A nanobody against a DUF1893 domain-containing protein from Eubacteriales

Target sequence: MDLLVNKAKEMLIQEKYTCVIINNKNIYTSRDRGVKPLLDWYGTVNLKGASAADKVVGKAAAFLYVLLKVKEVYAGVISEPAYKVLLDYNINVTYDKKVKAIQNRDKTGFCPMETAVWNINNPNNAYNAIIETRKKLMNK

Starting nanobody, numbered sequentially rather than by an antibody scheme: QVQLVESGGALVQPGGSLRLSCAASGFTISDYPVRWYRQAPGKEREWVAGMSGTGSYTSYEDSVKGRFTISRDDARNTVYLQMNSLKPEDTAVYYCNVRSGYNYWGQGTQVTVSS

The two are predicted to dock like this:
């Protein structure tokens, strides 16, 4: 495991962030839930080759890490489809726990983002589905 | 049918200001990241500024920080780049970019900073 991903993991746990991404120049942190920090950084910063630590990685977050072109991801919890996406795109991945799918808060079904991208295998198509799903969730 | 059209490029003296506009048609730019790039003669196209789809995060290339400001007006479906304290090295064609799942580019607007 790269030194930067170990640093990102330590910061994630000790400072109780939900997402930490480190490149050679900067450290990016967030306590926002879901994919919001990844969407905020994807158009605004260059994270190619960066090391990330993330509390929960579902399939939507995995596609965003592919689009960000990060080198490696540590996940506290990762879903099976997310794990496969990261492997298929040659992103180094470690995790504490792997689950079949990311569930919603009430555990009555999948997280809305997990559902939205469940059957998508193309990162650009996933991006569009993520944006549309986020719009629906923000308008509730 | 999707189109981005930049405007506002001009010849201006050093220290002057310009405001570039990028009007989108055929899709709504809200919720998508928007960016400005520039390309000087004989050089590679380079990123200048970006704004997240949420509008809550902006970032700038080091040489333009404090001088350039990216903004958006979702009601007009338009992105802006306010350029202040312009220098000869800011001379370039400026391109608007929107990522919506496709990577859309405008045709560019020429900015020339010369005494």
């Amino acid at each position: 495991m790269d030194l930067l991903v170990n640093k990102a993991k330590e910061m994630l746990i000790q400072e109780k962030y939900t997402c930490v991404i480190i490149n050679n120049k900067n450290i990016y942190t967030s306590r926002d839930r879901g994919v919001k920090p990844l969407l905020d950084w994807y158009g605004t910063v260059n994270l190619k080759g960066a090391s990330a630590a993330d509390k929960v990685v579902g399939k939507a977050a995995a596609f965003l890490y592919v689009l960000l072109k990060v080198k490696e991801v540590y996940a506290g919890v990762i879903s099976e489809p997310a794990y496969k996406v990261l492997l298929d795109y040659n992103i180094n991945v470690t995790y504490d726990k792997k689950v079949k799918a990311i569930q919603n808060r009430d555990k009555t079904g999948f997280c809305p983002m997990e559902t939205a991208v469940w059957n998508i295998n193309n990162p650009n198509n996933a991006y569009n589905a993520i944006i549309e799903t986020r719009k629906k969730l923000m308008n509730k | 049918q999707v189109q981005l059209v930049e405007s506002g490029g001009a010849l201006v003296q050093p220290g002057g200001s310009l405001r570039l506009s990028c009007a989108a048609s055929g899709f709504t730019i809200s919720d998508y990241p928007v960016r400005w790039y520039r390309q000087a003669p004989g050089k590679e196209r380079e990123w200048v500024a970006g704004m997240s789809g949420t509008g809550s995060y902006t970032s700038y290339e080091d040489s333009v920080k404090g001088r350039f400001t990216i903004s958006r007006d979702d009601a007009r479906n338009t992105v802006y780049l306010q350029m202040n304290s312009l220098k000869p090295e800011d001379t370039a064609v400026y391109y608007c970019n929107v990522r919506s799942g496709y990577n859309y580019w405008g045709q560019g607007t020429q900015v020339t900073v010369s005494s």

None of these binders has been made or tested; all structures and binding effects are computed predictions.

Mutant 1. Adding S52->I to the binder should make binding weaker. In the starting design, S52 of CDR2 rests against D40, a helical residue of the target. With isoleucine there, no reliable binding pose emerges, so there are no new contacts to read. A branched hydrocarbon is plausibly too bulky for the space and a poor neighbor for a carboxylate. The starting design remains the incumbent, the best design so far.

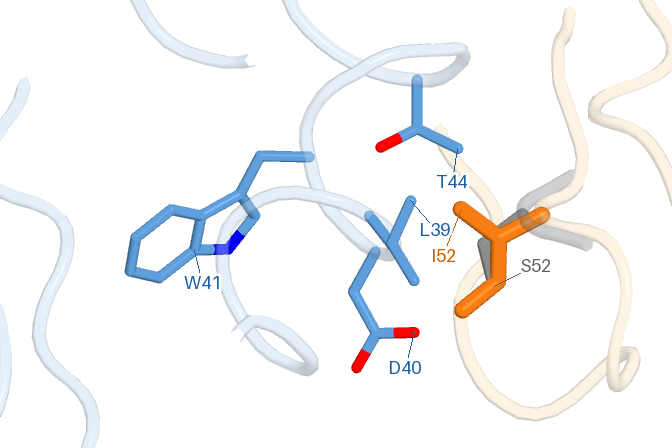
S52->I laid onto the incumbent's pose near target L39, D40, W41 and T44, with the old side chain in gray, the new one in orange and target residues in blue. In every panel, a dashed line is a polar contact in that particular model; the discussion ignores those that don't recur across predictions.

Mutant 2. Consider S52->Y. Relative to the incumbent, the predicted affinity is lowered. Tyrosine keeps a hydroxyl but carries it on a large ring, far from where serine meets target D40, and again the complex cannot be modelled with confidence. Two quite different large residues giving the same result suggests a limit on size. S52 stays.

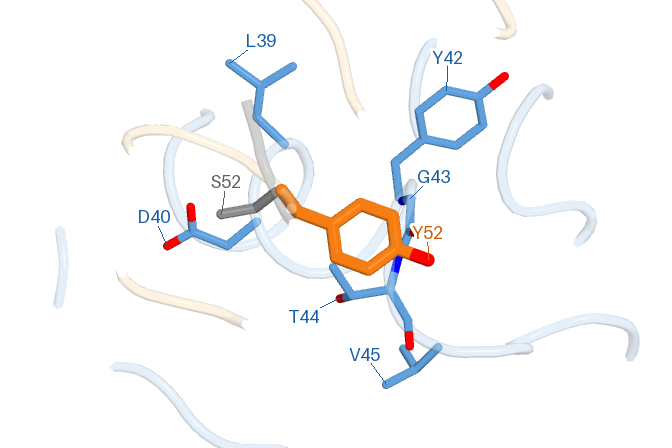
S52->Y superposed on the incumbent's pose, beside target D40 and the loop from Y42 to V45.

Mutant 3. With G50->L, the nanobody is predicted to bind the target less tightly. G50 in CDR2 only grazes the target loop at G43 and T44. Such light contact might look like a gap to fill, but the leucine mutant has no dependable pose. The absence of a side chain may be what lets the loop come close, and glycine is retained.

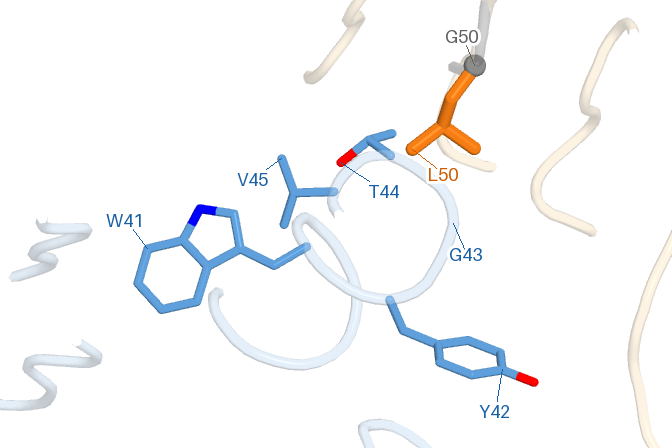
G50->L placed on the incumbent's pose, with target residues W41 to V45.

Mutant 4. G101->Y makes predicted binding much stronger. In CDR3, G101 offers only a backbone hydrogen bond to target N128; tyrosine gives that up and packs against N124 in the same helical stretch. The rest of the nanobody also shifts. Its D31 gains a backbone hydrogen bond to target Y127 and contact with I131, and keeps its salt bridge to K135, though it stops packing on that lysine and moves near the like-charged E132. Binder Y32 loses its packing on target I131, and binder S59 its packing on T44. The gain probably combines new surface buried at N124 with this reseating. The mutant becomes the incumbent.

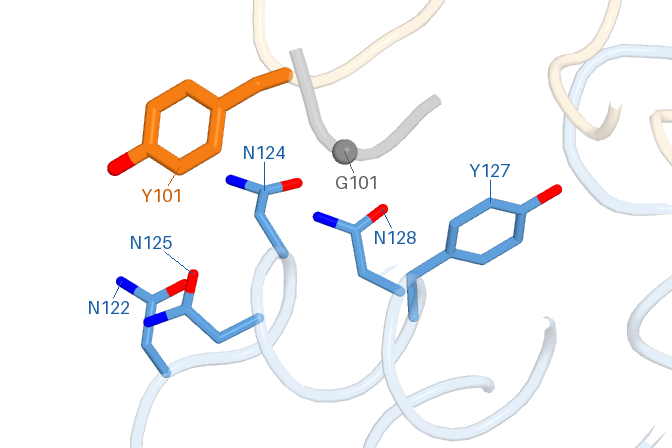
G101->Y among target N122, N124, N125, Y127 and N128.

Mutant 5. Adding D31->Q should weaken binding. Glutamine at this CDR1 position preserves the backbone bond to target Y127 and the contact with I131, and it removes the negative charge near E132. However, it loses the salt bridge to K135 and forms nothing in its place. The link to the lysine seems to be worth more than relief from the repulsion, so D31 is kept.

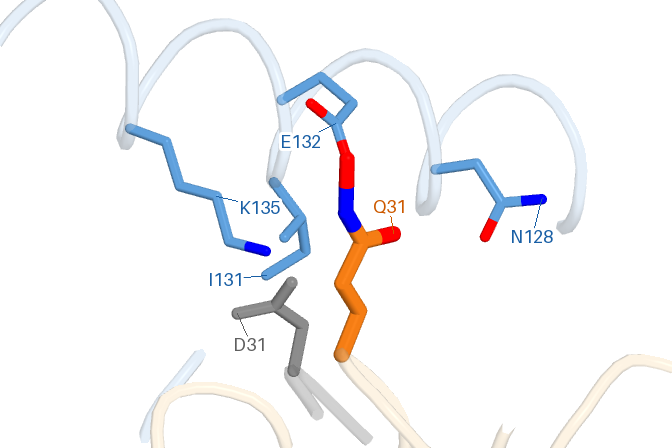
D31->Q beside target N128, I131, E132 and K135.

Mutant 6. Consider S52->Y again, now alongside Y101. Relative to the incumbent, the computed affinity is sharply lowered. Serine still packs against target D40, and tyrosine once more leaves the complex without a credible pose. The improvement in CDR3 apparently does nothing to make room in CDR2. The mutation is dropped.

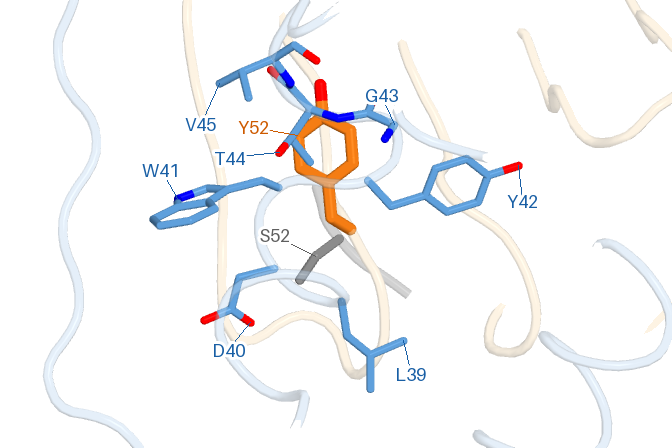
S52->Y laid onto the pose of the Y101 incumbent, with target residues L39 to V45.

Mutant 7. With S59->R, the nanobody appears in the model to bind more tightly. S59 in CDR2 hydrogen-bonds to the backbone of target T44. Arginine keeps that bond and also packs against V45, so the likely advantage is a long side chain that can donate a hydrogen bond while covering a hydrophobic neighbor. No salt bridge is involved. Elsewhere, binder R99 comes close to the positively charged K69 of the target. R59 joins the incumbent.

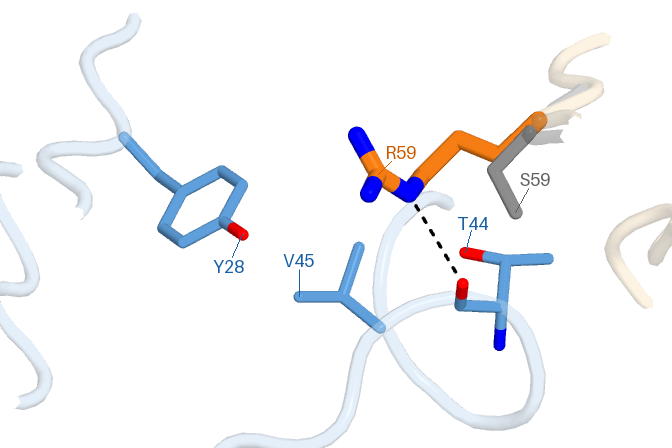
S59->R with target Y28, T44 and V45.

Mutant 8. G50->K is predicted to make binding much weaker. The incumbent's glycine just brushes target T44, and the lysine mutant cannot be placed on the target with any certainty. A flexible, charged chain is thus no more acceptable than leucine, which points to lack of space as the shared problem. G50 stays.

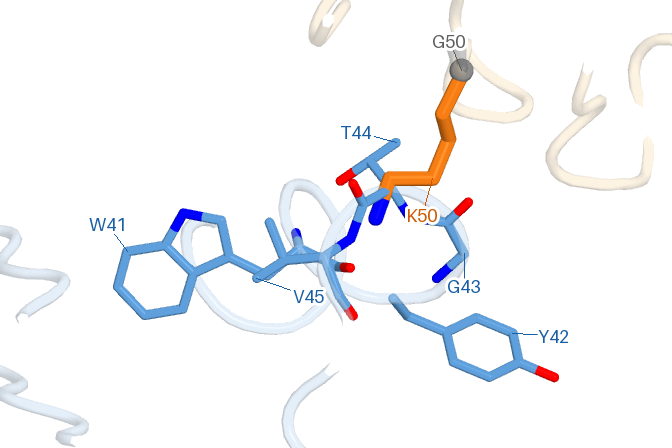
G50->K superposed on the incumbent's pose, next to target residues W41 to V45.

Mutant 9. Adding Y57->W should make binding far weaker. Y57 in CDR2 lies across target D40, W41 and T44, where the helix gives way to the loop. Tryptophan is also aromatic, yet yields no trustworthy pose. Its wider double ring may not fit a surface that suits tyrosine, although the loss of the hydroxyl could matter too. The incumbent keeps Y57.

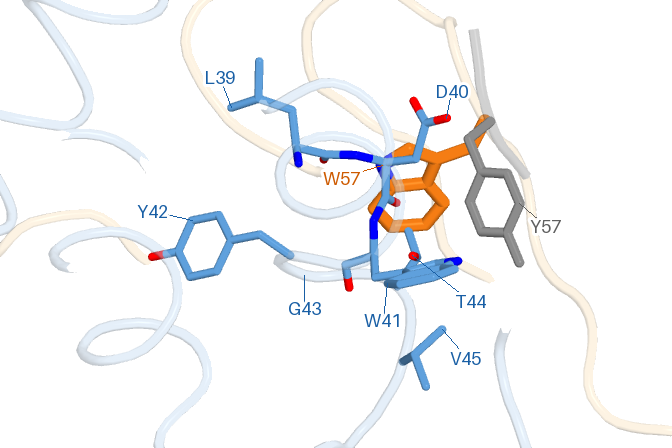
Y57->W placed on the incumbent's pose, with target residues L39 to V45.

Mutant 10. Consider R99->F. The predicted affinity is neither clearly raised nor lowered. R99 in CDR3 packs on target Y42 while sitting near K69, a like charge. Phenylalanine removes that charge, keeps the Y42 contact and extends to G43. Since these apparent benefits bring no net gain, the ring may carry a cost of its own. The incumbent is unchanged.

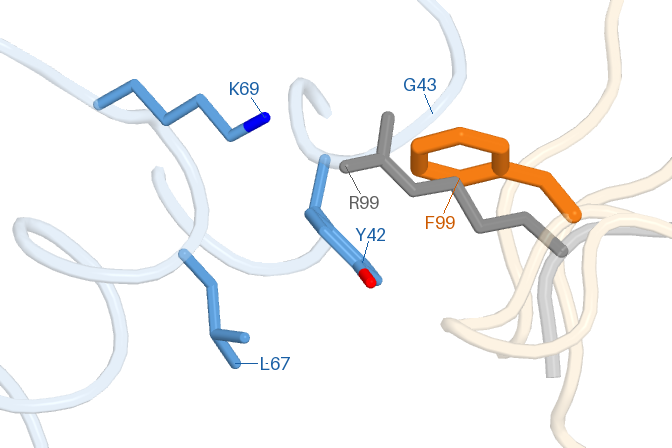
R99->F near target Y42, G43, L67 and K69.

Mutant 11. With R99->L, the nanobody is expected to bind more tightly. Like phenylalanine, leucine packs on target Y42 and ends the repulsion with K69, but it stops short of G43. The comparison suggests that shedding the positive charge pays off when the replacement is compact enough not to crowd the loop. L99 is carried forward.

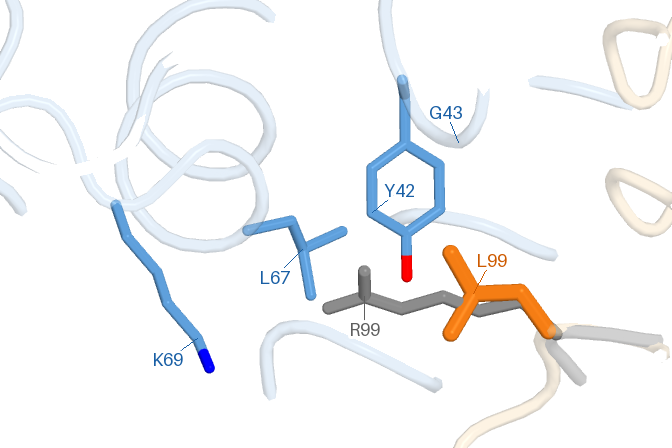
R99->L with target Y42, G43, L67 and K69.

Mutant 12. Y57->R makes computed binding much weaker. Arginine could in principle pair with target D40, but no convincing pose forms to replace tyrosine's packing on D40, W41 and T44. Taken with the tryptophan mutant, this implies that the site depends on the particular shape of tyrosine, which a complementary charge cannot replace. Y57 remains.

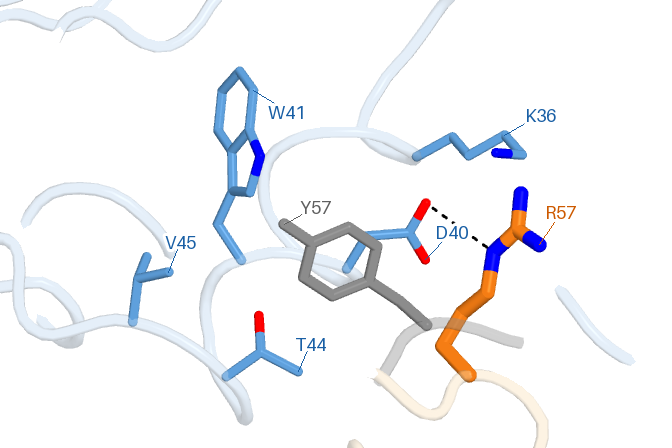
Y57->R laid onto the incumbent's pose, near target K36, D40, W41, T44 and V45.

Mutant 13. Adding D31->S should leave binding about the same. Serine retains the backbone bond to target Y127 and the packing on I131, and trades the salt bridge to K135 for a hydrogen bond to the same lysine. Glutamine, which fares worse, makes no such link. What seems to count is a polar contact with K135, charged or not. With nothing gained, the incumbent keeps D31.

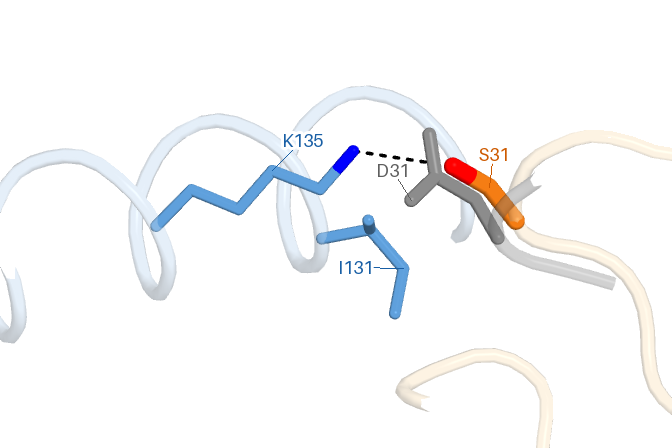
D31->S beside target I131 and K135.

Mutant 14. Consider Y101->L. Relative to the incumbent, the modelled affinity is essentially unchanged. Leucine packs against target N124 just as tyrosine does, so neither the aromatic ring nor its hydroxyl seems necessary. The earlier gain over glycine more likely comes from having a sizable side chain there to cover the helix. Y101 is retained.

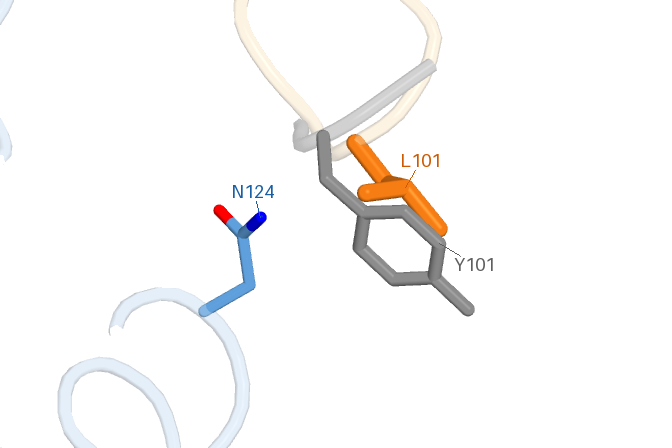
Y101->L with target N124.

Mutant 15. With L99->Y, the nanobody is predicted to bind less tightly. Tyrosine keeps leucine's contact with target Y42 and, like phenylalanine, reaches G43. Both aromatic residues therefore touch more of the loop than leucine and still trail it, consistent with a ring being too large for this spot. L99 stays.

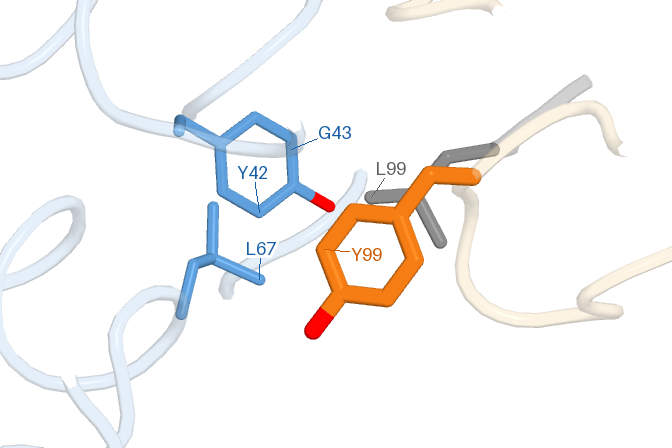
L99->Y near target Y42, G43 and L67.

Mutant 16. S100->A makes predicted binding stronger. Neither serine nor alanine at this CDR3 position has a steady contact with the target, so direct contacts do not explain the result. The one new interaction is a hydrogen bond from binder Y32 to target N128. Removing the hydroxyl may let CDR3 and CDR1 settle a little differently, though that is conjecture. The mutant becomes the incumbent.

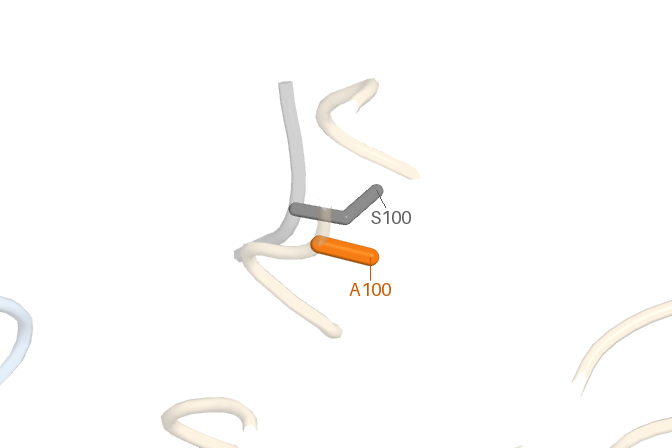
S100->A, with no target residue close enough to be drawn.

Mutant 17. Adding G53->A should make binding weaker. G53 in CDR2 only skims target Y127, and alanine lightly touches both Y127 and I131. Binder T54 gains a hydrogen bond to target D40 and binder Y57 gains packing on V45, so the contacts do not account for the loss. The CDR2 turn may need a backbone conformation that glycine adopts more easily. G53 is kept.

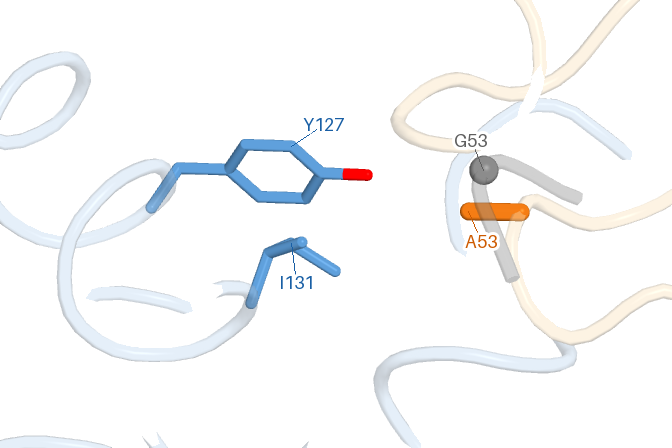
G53->A beside target Y127 and I131.

The best design overall is mutant 16, which carries S59->R/R99->L/S100->A/G101->Y. It is predicted to bind much more tightly than the starting nanobody, and its interface is modelled with confidence.

Final sequence: QVQLVESGGALVQPGGSLRLSCAASGFTISDYPVRWYRQAPGKEREWVAGMSGTGSYTRYEDSVKGRFTISRDDARNTVYLQMNSLKPEDTAVYYCNVLAYYNYWGQGTQVTVSS

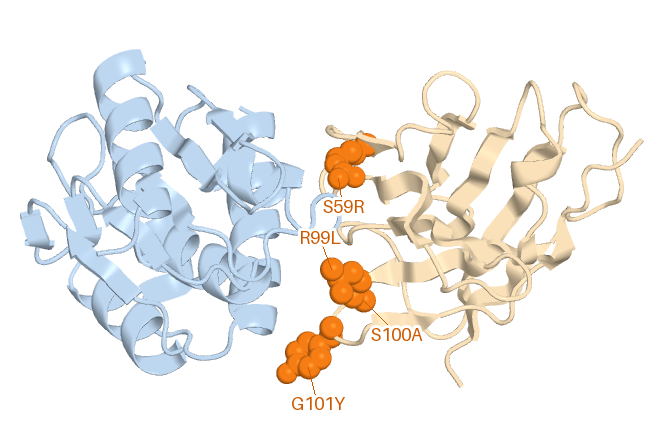
The whole final complex, with the target in pale blue, the nanobody in pale orange and the side chains that differ from the start as orange spheres.

The predictions favor a binder that holds two parts of this target: the helix and loop from L39 to V45, and the helical stretch from N124 to K135. On the first, they favor binder Y57 across target D40, W41 and T44, a small serine at 52 against D40, and an arginine at 59 that bonds to the T44 backbone and covers V45. Target Y42 is best met by a compact, uncharged residue such as leucine at binder position 99. In the final model, binder P33 also packs on Y42 and G43, R35 bonds to the G43 backbone, T54 rests on L39 and S56 bonds to D40, though no mutant probes these four positions.

On the second part, the predictions favor a sizable side chain, tyrosine or leucine, at binder position 101 against target N124. Position 31 does best with a short polar residue, aspartate or serine, that engages target K135. Alanine is preferred to serine at 100, perhaps indirectly, and with it binder Y32 both packs on target Y127 and bonds to N128.

The changes to avoid are added bulk at binder positions 50, 52 and 53, tryptophan or arginine at 57, a positive charge or aromatic ring at 99, and a residue at 31 that lets go of K135. A light contact is not necessarily spare room: in these models, CDR2 fares best when its glycines and S52 are left small.